Learning a Protein Surface One Edit at a Time: A Nanobody Against a DUF4468 Domain

The target is a DUF4468 domain-containing protein from Chitinophagaceae: MRYLFLLAALLPFTVSFSQDVTLTKGETVNYLKKKLNEINGEYTVRIGAATSLDDKYVANPYLYFNESIITFSYSLYFRPYSTTSLPSLFCGYSFTFNPMYIDTIYAPSTGSGLMSVWLKRGNGKYVCTCSQYYPQFNKNESTSLISWPVPINDPDYANKIRKALLHLRDLLKAEDDPFGG

The binder is a nanobody, numbered here sequentially along its chain, and it starts as: QVQLVESGGGLVQAGGSLRLSCAASGRTSSINAMGWFRQAQGKEREFVATIFKKYGETYYTNSVKGRFTISRDDATNTVYLQMNSLKPEDTAIYYCAASSGADVAFQFFDEDYDYWGQGTQVTVSS

In silico complex, binder last:
């Protein structure tokens, strides 16, 4: 999908592509970080009918990438009962995975703020650290599912996250097996 | 739509076992996860276990892990909860639930499930 055919006649080894702009791993990770910052404070976890008082909002989304491993974290807070109530923490979540193992990404349902990123079986780590009122939800275990928050009713945002994650997957696969295909 | 019917509840002594069944009918091809919740008298309904269509991936609440096993028979659209080493604290009405959401995460929230059964009573005596 690169369209720089005019360069092909100059130096054969320098025209390995005809081109759309292809982002590097670093550029793709920076794009994901930018998109995640956009959802800080957004209500993305729907409970029951949309926009109920039981909705949870995302706080402090964070992404760290080291060579091939993403650590992706965020916290969920309950919606306050009133404008004078303080928000309360439900749980903090952390996922560790190699995007090379992404299998399928499902778009969120209409009215949902969670996108399902499925890895090849068992290739992720899930840590949930919950408030003192919800210790039964504390977890530290392997997972095949990464729960990725997106704004409610914004399928364009979700699709951009999906495309960026799949692009990062493809770059990592090419590094791992540069001659396989 | 989807209908869920539970069976297999009953009275059992502490340390005993029960196996719950949940048969799904209707538009079952849209179901992405099925699970079990329970409600003890005077308490909120709480998550017990879920099984995803994808990979048969399972998740459990901590208090049942190692004692309860969720499984699915795809041919009959039936989900099972094998409950071993039962304790009086497991006494509750057990509800089967199903979600058609493609983005259902963690299955810890009962509001993420679109369809519910009528419930089956499990009573564990001392």
């Amino acid at each position: 999908m690169r369209y720089l055919f005019l360069l092909a006649a100059l130096l054969p080894f320098t025209v390995s592509f005809s081109q759309d702009v292809t982002l590097t791993k670093g550029e793709t990770v920076n794009y994901l970080k930018k998109k995640l910052n956009e959802i800080n404070g957004e209500y993305t976890v729907r409970i029951g009918a949309a926009t109920s008082l039981d909705d949870k909002y995302v706080a402090n989304p964070y992404l760290y990438f080291n060579e091939s491993i993403i650590t992706f974290s965020y916290s969920l807070y309950f919606r306050p009962y009133s404008t004078t109530s303080l928000p309360s923490l439900f749980c903090g979540y952390s996922f560790t995975f190699n995007p090379m193992y992404i299998d399928t990404i499902y778009a969120p349902s209409t009215g949902s703020g969670l996108m399902s990123v499925w890895l090849k079986r068992g290739n992720g780590k899930y840590v949930c650290t919950c408030s003192q009122y919800y210790p039964q939800f504390n977890k530290n275990e392997s997972t095949s599912l990464i729960s990725w928050p997106v704004p409610i009713n914004d399928p364009d945002y979700a699709n951009k996250i999906r495309k960026a994650l799949l692009h990062l997957r493809d770059l990592l696969k090419a590094e791992d097996d540069p001659f396989g295909g | 739509q989807v209908q869920l019917v539970e069976s297999g509840g009953g009275l059992v002594q502490a340390g005993g076992s029960l196996r719950l069944s949940c048969a799904a009918s209707g538009r079952t091809s849209s179901i992405n996860a099925m699970g079990w919740f329970r409600q003890a008298q005077g308490k909120e309904r709480e998550f017990v276990a879920t099984i995803f269509k994808k990979y048969g991936e399972t998740y459990y609440t901590n208090s049942v892990k190692g004692r309860f096993t969720i499984s699915r028979d795809d041919a009959t659209n039936t989900v099972y909860l094998q409950m071993n080493s039962l304790k009086p604290e497991d006494t509750a009405i057990y509800y089967c639930a199903a979600s058609s959401g493609a983005d259902v995460a963690f299955q810890f929230f009962d509001e993420d499930y679109d369809y519910w059964g009528q419930g089956t009573q499990v009573t564990v005596s001392s």

These structures and binding outcomes are all computed predictions; none has been measured. In each round one or more edits are made to the working design, which is the best version so far, and they are kept only if binding is predicted to improve.

The site on the target is mostly a face of strands. Part of it is greasy and aromatic, with F90, Y93, F95, L114, W118, Y126 and L145. Around this lie charged residues: K56, D103, K139 and E141. The nanobody meets it with two loops. In CDR2, F52, K54, Y55, E57 and Y59 sit near target W118, D103 and S144. In CDR3, residues 102 to 111 run along the greasy strands. Just after CDR2, framework residues N62 and K65 reach target residues K139 and E141.

Round 1 edits CDR2 twice: K to L at position 54 and E to Q at position 57. K54 forms a salt bridge with target D103 and lies against W118. E57 touches W118 and S144, and its side chain hydrogen-bonds to both the side chain and the backbone of S144. The pair is likely a large setback. The model gives no trustworthy placement for the variant, so its new contacts can't be read. One plausible factor is that leucine has no charge to offer D103, though the two edits can't be separated.

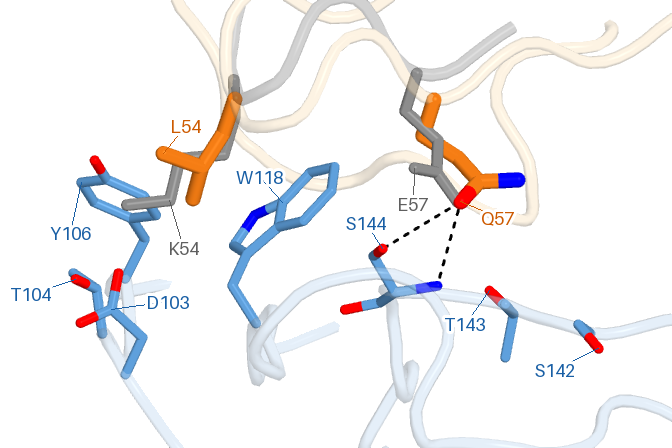
The K to L edit at position 54 and the E to Q edit at position 57, with the old side chains in gray, the new ones in orange and target residues including D103, W118 and S144 in blue. In every panel, a dashed line is a polar contact in that particular model; only those that persist from model to model count as bonds in the text.

Round 2 pairs Y to F at position 55, in CDR2, with D to P at position 112, in CDR3. Y55 hydrogen-bonds through its side chain to target D103 and to the backbone of L119, and it lies against W118, K120, R121 and S144. D112 has no lasting contact. With these edits, the binder appears to bind the target less tightly. F55 keeps W118 and a backbone hydrogen bond to R121 but loses both side-chain hydrogen bonds, probably because phenylalanine lacks tyrosine's hydroxyl. P112 still touches nothing steadily, while binder F106 trades target F95 and Y126 for V45, L76 and L114.

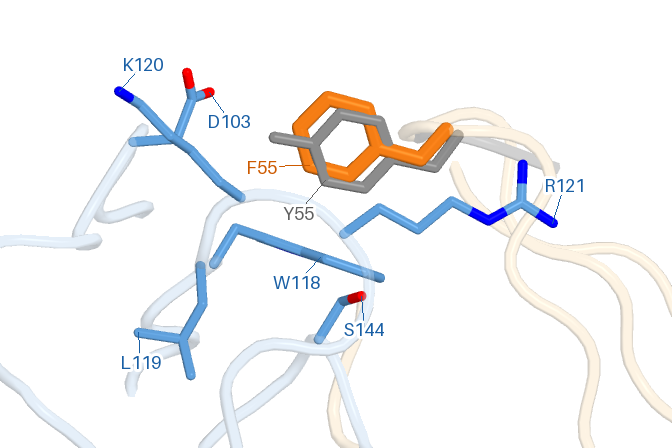
The Y to F edit at position 55, shown with target residues D103, W118, L119 and R121.

Round 3 makes one edit in CDR3, V to L at position 104. V104 only grazes target S116 and L145. It seems that the V to L variant binds the target more strongly than the running best, so L104 is carried forward. The whole pose shifts. L104 now lies against target F95, Y126 and L145, and its backbone hydrogen-bonds to Y93 and S147. Binder F47 reaches F137 and Y59 reaches Y126, while D103 of the binder loses its hydrogen bond to the backbone of S109. The likely reason is that a larger greasy side chain covers more of a greasy surface.

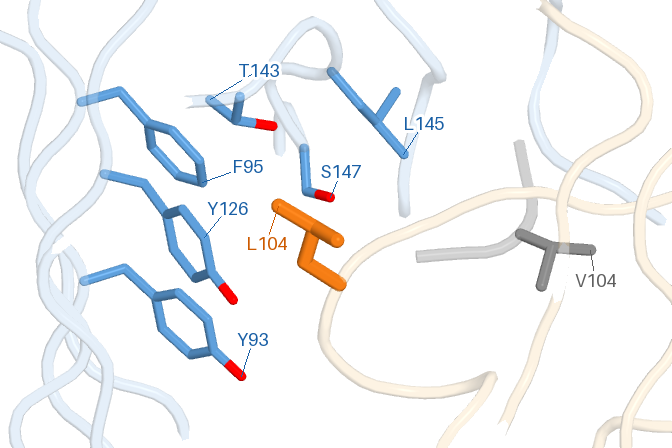
The V to L edit at position 104, with the old binder laid onto the new pose and target residues F95, Y126 and L145 among those drawn.

Round 4 edits CDR3 at two places, A to P at position 102 and Q to T at position 107. A102 offers a backbone hydrogen bond to target S116, and Q107 has no steady partner. Carrying this pair, the binder is probably weaker than the running best, and the working design stands. P102 keeps the bond to S116 and adds contact with Y106, while T107 only brushes L76. The cost may lie next door: L104 loses its backbone bond to Y93 and its contact with F95.

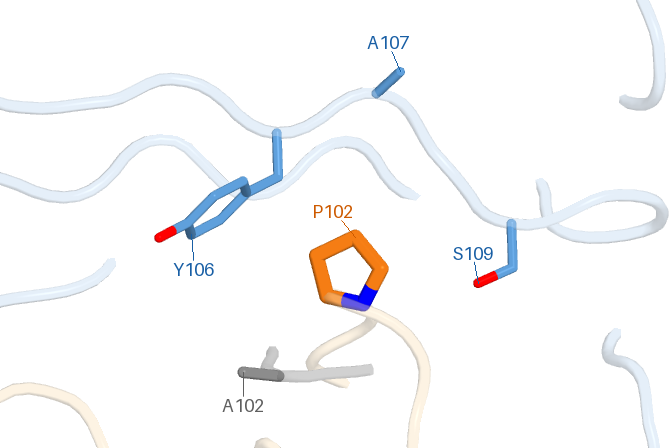
The A to P edit at position 102, with the old binder laid onto the new pose and target residues Y106, A107 and S109 drawn.

Round 5 changes D to L at position 103 and F to G at position 106, both in CDR3. In the working design, D103 lies against target L114, and F106 covers I47, K56, S112 and L114. It is this pair whose consequences for binding are reported here: predicted binding improves, and both edits are kept. The pose shifts again. L103 gains a backbone hydrogen bond to S147, while G106 merely skims Y126 and K139. Elsewhere K54 adds a hydrogen bond to T104 and L104 settles on Y93, though F47 lets go of F137. Leucine's lack of charge may suit the greasy L114 region better than aspartate did, but the gain can't be assigned to either edit.

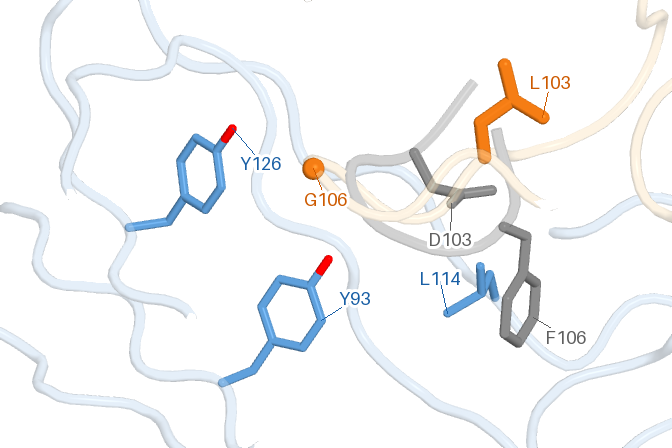
The D to L edit at position 103 and the F to G edit at position 106, with the old binder laid onto the new pose and target residues Y93, L114 and Y126 drawn.

Round 6 changes F to L at position 109, in CDR3. F109 lies against target K56, L76 and F90. Against the target, this edit makes for a much worse binder, by prediction. L109 holds on to F90 and finds F137 but gives up K56 and L76. N62 also loses its side-chain hydrogen bonds to the backbones of Q136 and N138. Leucine is smaller than phenylalanine and has no ring, which may leave this spot less well covered in the present loop.

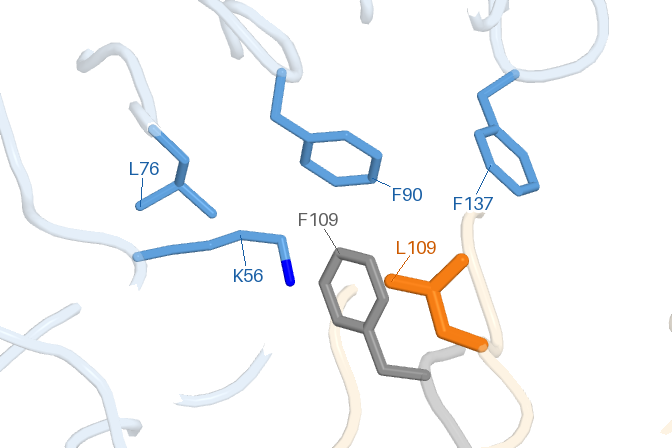
The F to L edit at position 109, shown with target residues K56, L76, F90 and F137.

Round 7 changes L to A at position 104, where the leucine lies against target Y93. The edit is likely a large setback. A104 touches L114 instead of Y93, L103 loses its backbone bond to S147, and Q107 loses F90. Alanine is probably too small to do leucine's work here.

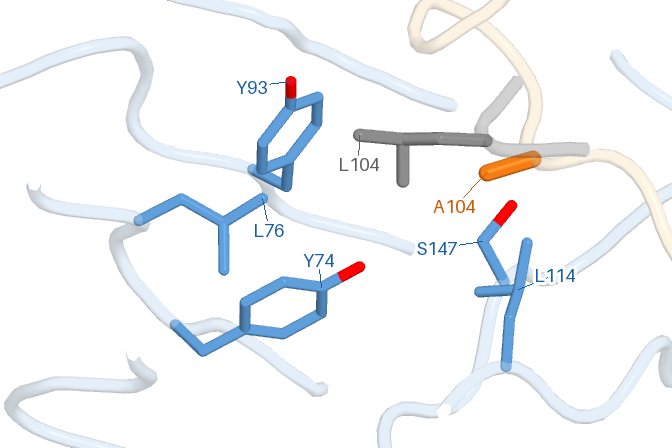
The L to A edit at position 104, shown with target residues Y93, L114 and S147 among others.

Round 8 combines four edits: F to Y at position 52, K to M at 54 and Y to R at 59, all in CDR2, and A to P at 102 in CDR3. F52 touches target W118 and L145. K54 has its salt bridge with D103, a hydrogen bond to T104 and contact with W118. Y59 lies against Y126 and hydrogen-bonds to T143, and A102 touches L114. With all four, the binder appears to bind the target far less tightly. Y52 and P102 keep the old contacts, and R59 keeps T143 but not Y126. M54 touches Y106 and W118 and has no charge to pair with D103, a likely part of the loss, though the edits aren't separated.

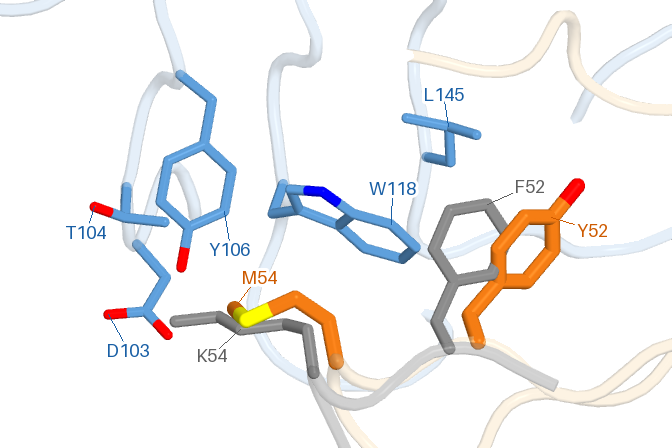
The F to Y edit at position 52 and the K to M edit at position 54, shown with target residues D103, T104, W118 and L145 among others.

Round 9 changes L to N at position 103, whose backbone hydrogen-bonds to target S147. It seems that the L to N variant binds the target much less strongly than the running best. The pose moves, N103 ends up against L114 without the bond to S147, and K54 loses its hydrogen bond to T104. A polar side chain is probably a poor match for greasy L114.

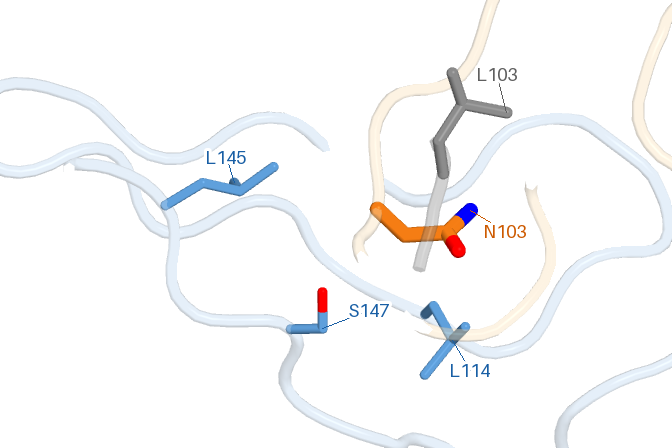
The L to N edit at position 103, shown with target residues L114, L145 and S147.

Round 10 changes E to T at position 111, near the end of CDR3. E111 touches target I47 and forms a salt bridge with K56. Carrying this edit, the binder is probably weaker than the running best. T111 only skims G48, A49 and S52. Threonine is uncharged, so the lost pairing with K56 is the likely reason.

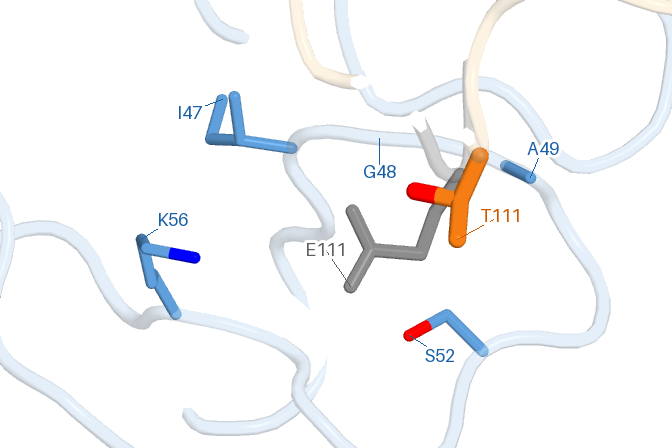
The E to T edit at position 111, shown with target residues I47, G48, A49, S52 and K56.

Round 11 returns to position 109 with F to D. The phenylalanine still covers target K56, L76 and F90. It is this edit whose consequences for binding are reported here: predicted binding worsens greatly. D109 just grazes K56, and E111 loses its salt bridge with that same lysine. A charged side chain is likely a bad fit beside L76 and F90.

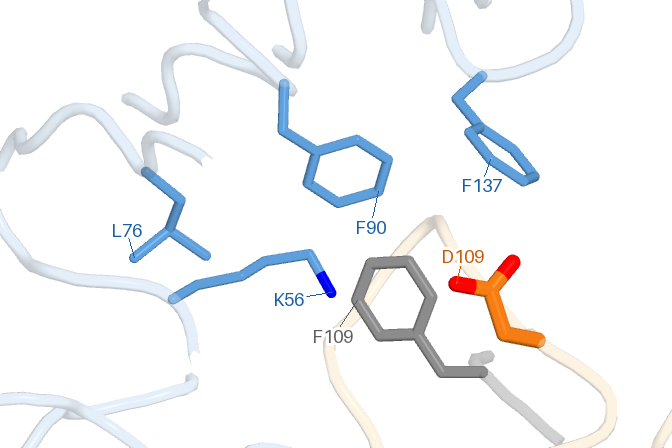
The F to D edit at position 109, shown with target residues K56, L76, F90 and F137.

Round 12 changes A to P at position 105, in the middle of CDR3. A105 sits against target F95 and L145, and its backbone hydrogen-bonds to S147. Against the target, the edit makes for a worse binder, by prediction. P105 keeps both greasy contacts and adds Y126, but the bond to S147 is gone, which may be what costs it.

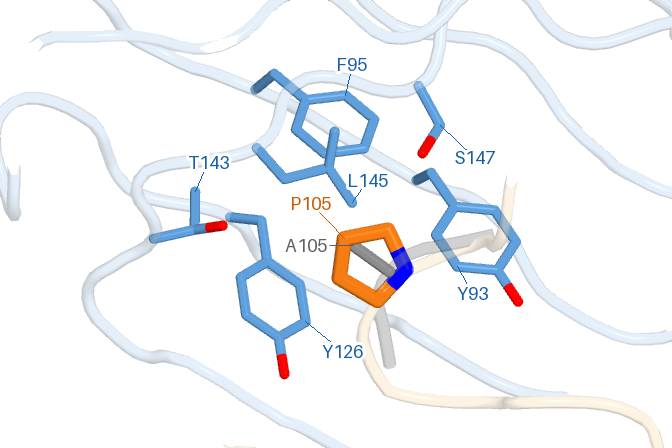
The A to P edit at position 105, shown with target residues F95, Y126, L145 and S147 among others.

Round 13 makes four edits in CDR3: A to P at position 102, Q to T at 107, F to L at 109 and D to P at 110. A102 touches target L114, Q107 lies against F90, Y93 and F137, F109 covers K56, L76 and F90, and D110 has no steady contact. The combination is likely an improvement, and all four edits are kept. P102 pairs backbone to backbone with G48 and touches S112 and L114. T107 hydrogen-bonds to Y93 and lies against F90, C91, Y93, C128 and F137. L109 reaches F78, F90, Y134 and F137, while P110 still touches nothing steadily. L104 adds I47 and L76, though L103 loses its bond to S147. F to L at 109 is predicted to hurt on its own, so its value seems to depend on the company it keeps, and no single edit earns the credit.

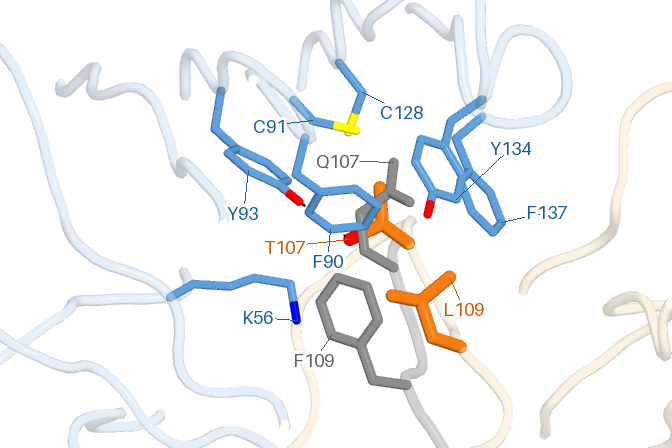
The Q to T edit at position 107 and the F to L edit at position 109, shown with target residues F90, Y93, C128, Y134 and F137 among others.

Round 14 pairs Y to N at position 55 with G to D at position 101. Y55 hydrogen-bonds to target D103 and the backbone of L119 and lies against W118, L119, K120 and S144. G101 grazes G48, A49 and S109. With this pair, the binder appears to bind the target far less tightly. No reliable pose emerges, so the new contacts are unknown. Asparagine has no aromatic ring to set against W118, which may contribute.

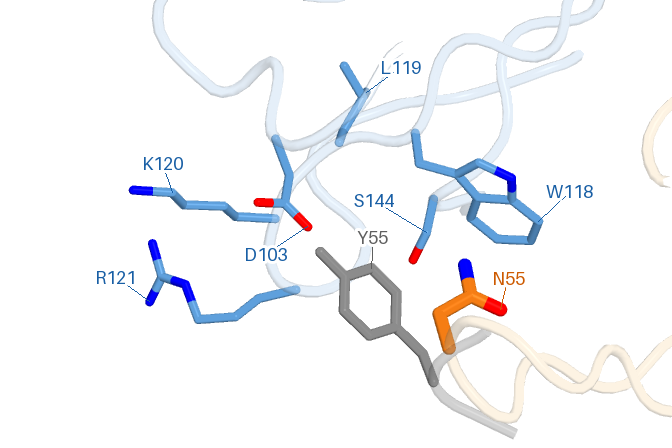
The Y to N edit at position 55, with the variant laid onto the earlier design's pose and target residues D103, W118 and L119 among those drawn.

Round 15 makes four edits: F to Y at position 52, Y to T at 55, G to Y at 101 and D to M at 112. F52 touches target W118 and L145, and Y55 has the contacts just described. G101 skims G48, A49 and S109, and D112 skims I47, G48 and A49. It seems that this variant binds the target much less strongly than the running best. Again the pose can't be trusted. Threonine, like asparagine, lacks tyrosine's ring, but the four effects can't be told apart.

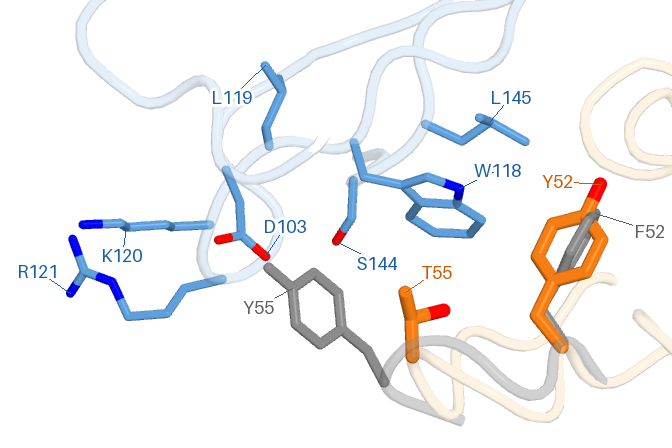
The F to Y edit at position 52 and the Y to T edit at position 55, with the variant laid onto the earlier design's pose and target residues D103, W118 and L145 among those drawn.

Round 16 changes K to R at position 54 and D to Y at position 114. K54 holds its salt bridge with target D103, its hydrogen bond to T104 and its contact with W118, while D114 lies against A49. Carrying both edits, the binder is probably weaker than the running best. R54 keeps D103 and W118 but exchanges T104 for a hydrogen bond to Y106. Y114 only skims G48 and A49, and L109 loses F78. Since the charge pairing survives, these contacts don't clearly explain the drop.

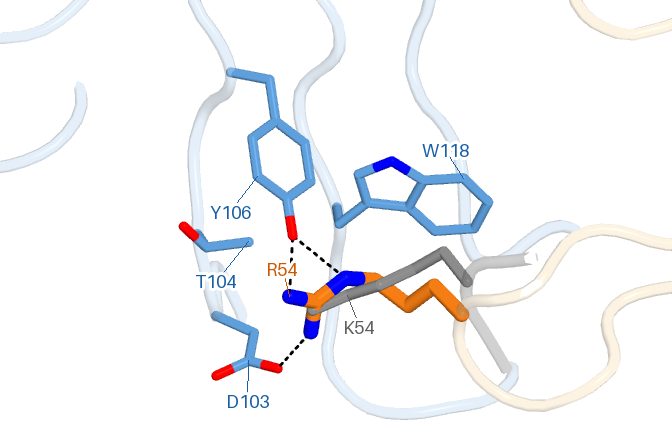
The K to R edit at position 54, shown with target residues D103, T104, Y106 and W118.

Round 17 changes L to G at position 104, where the leucine now lies against target I47, L76, Y93 and L114. It is this edit whose consequences for binding are reported here: predicted binding worsens. G104 only grazes L114, L145 and S147, and P102 loses its backbone pairing with G48. Glycine has no side chain to cover the greasy surface, which is the likely reason.

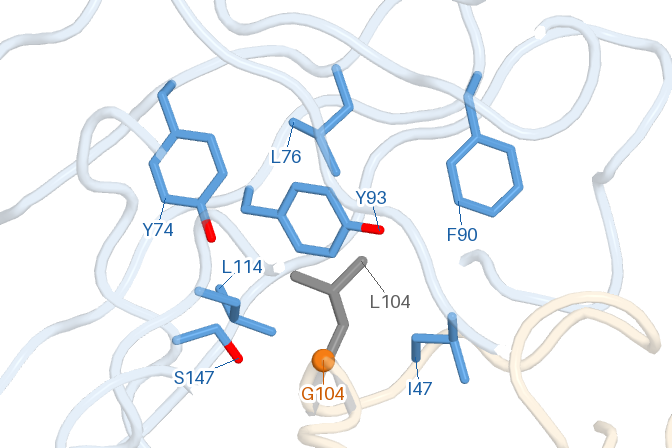
The L to G edit at position 104, shown with target residues I47, L76, Y93 and L114 among others.

The best design is therefore the one from round 13, predicted to bind far better than the start. It carries A102P, D103L, V104L, F106G, Q107T, F109L and D110P, all in CDR3: QVQLVESGGGLVQAGGSLRLSCAASGRTSSINAMGWFRQAQGKEREFVATIFKKYGETYYTNSVKGRFTISRDDATNTVYLQMNSLKPEDTAIYYCAASSGPLLAGTFLPEDYDYWGQGTQVTVSS

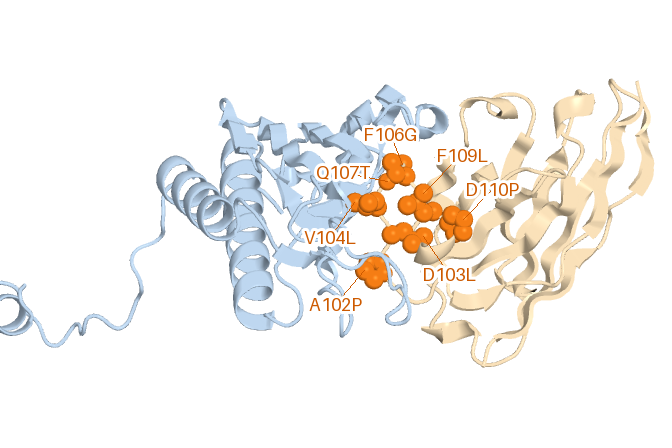
The whole final complex, with the target in pale blue, the binder in pale orange and the side chains that differ from the start as orange spheres.

What does this target want from a binder? The predictions favor a greasy CDR3 over its strands. Position 104 gives the clearest lesson: leucine beats valine, and alanine and glycine both lose, so a sizeable greasy side chain belongs there. Position 103 favors leucine over asparagine. Position 105 favors a small alanine over proline. Position 109 should be greasy, never acidic, but whether phenylalanine or leucine is better depends on the rest of the loop. Threonine at 107 and proline at 102 serve the final loop, yet that pair is predicted to hurt in an earlier one, so they are best treated as part of a set. An acid at 111 is favored over threonine, although in the final pose it no longer pairs with K56 and sits near D54 instead.

In CDR2, the predictions favor keeping what is there. Lysine at 54 faces D103, and every replacement tried comes with a loss. Tyrosine at 55 offers both a ring for W118 and hydrogen bonds to D103 and L119, and phenylalanine, asparagine and threonine all appear in weaker variants. Those edits always came with others, so the evidence is suggestive rather than clean. The same caution covers F52, E57 and Y59. What to avoid, then, is shrinking the side chain at 104, putting polar or charged groups against the greasy strands, and giving up the partners of D103.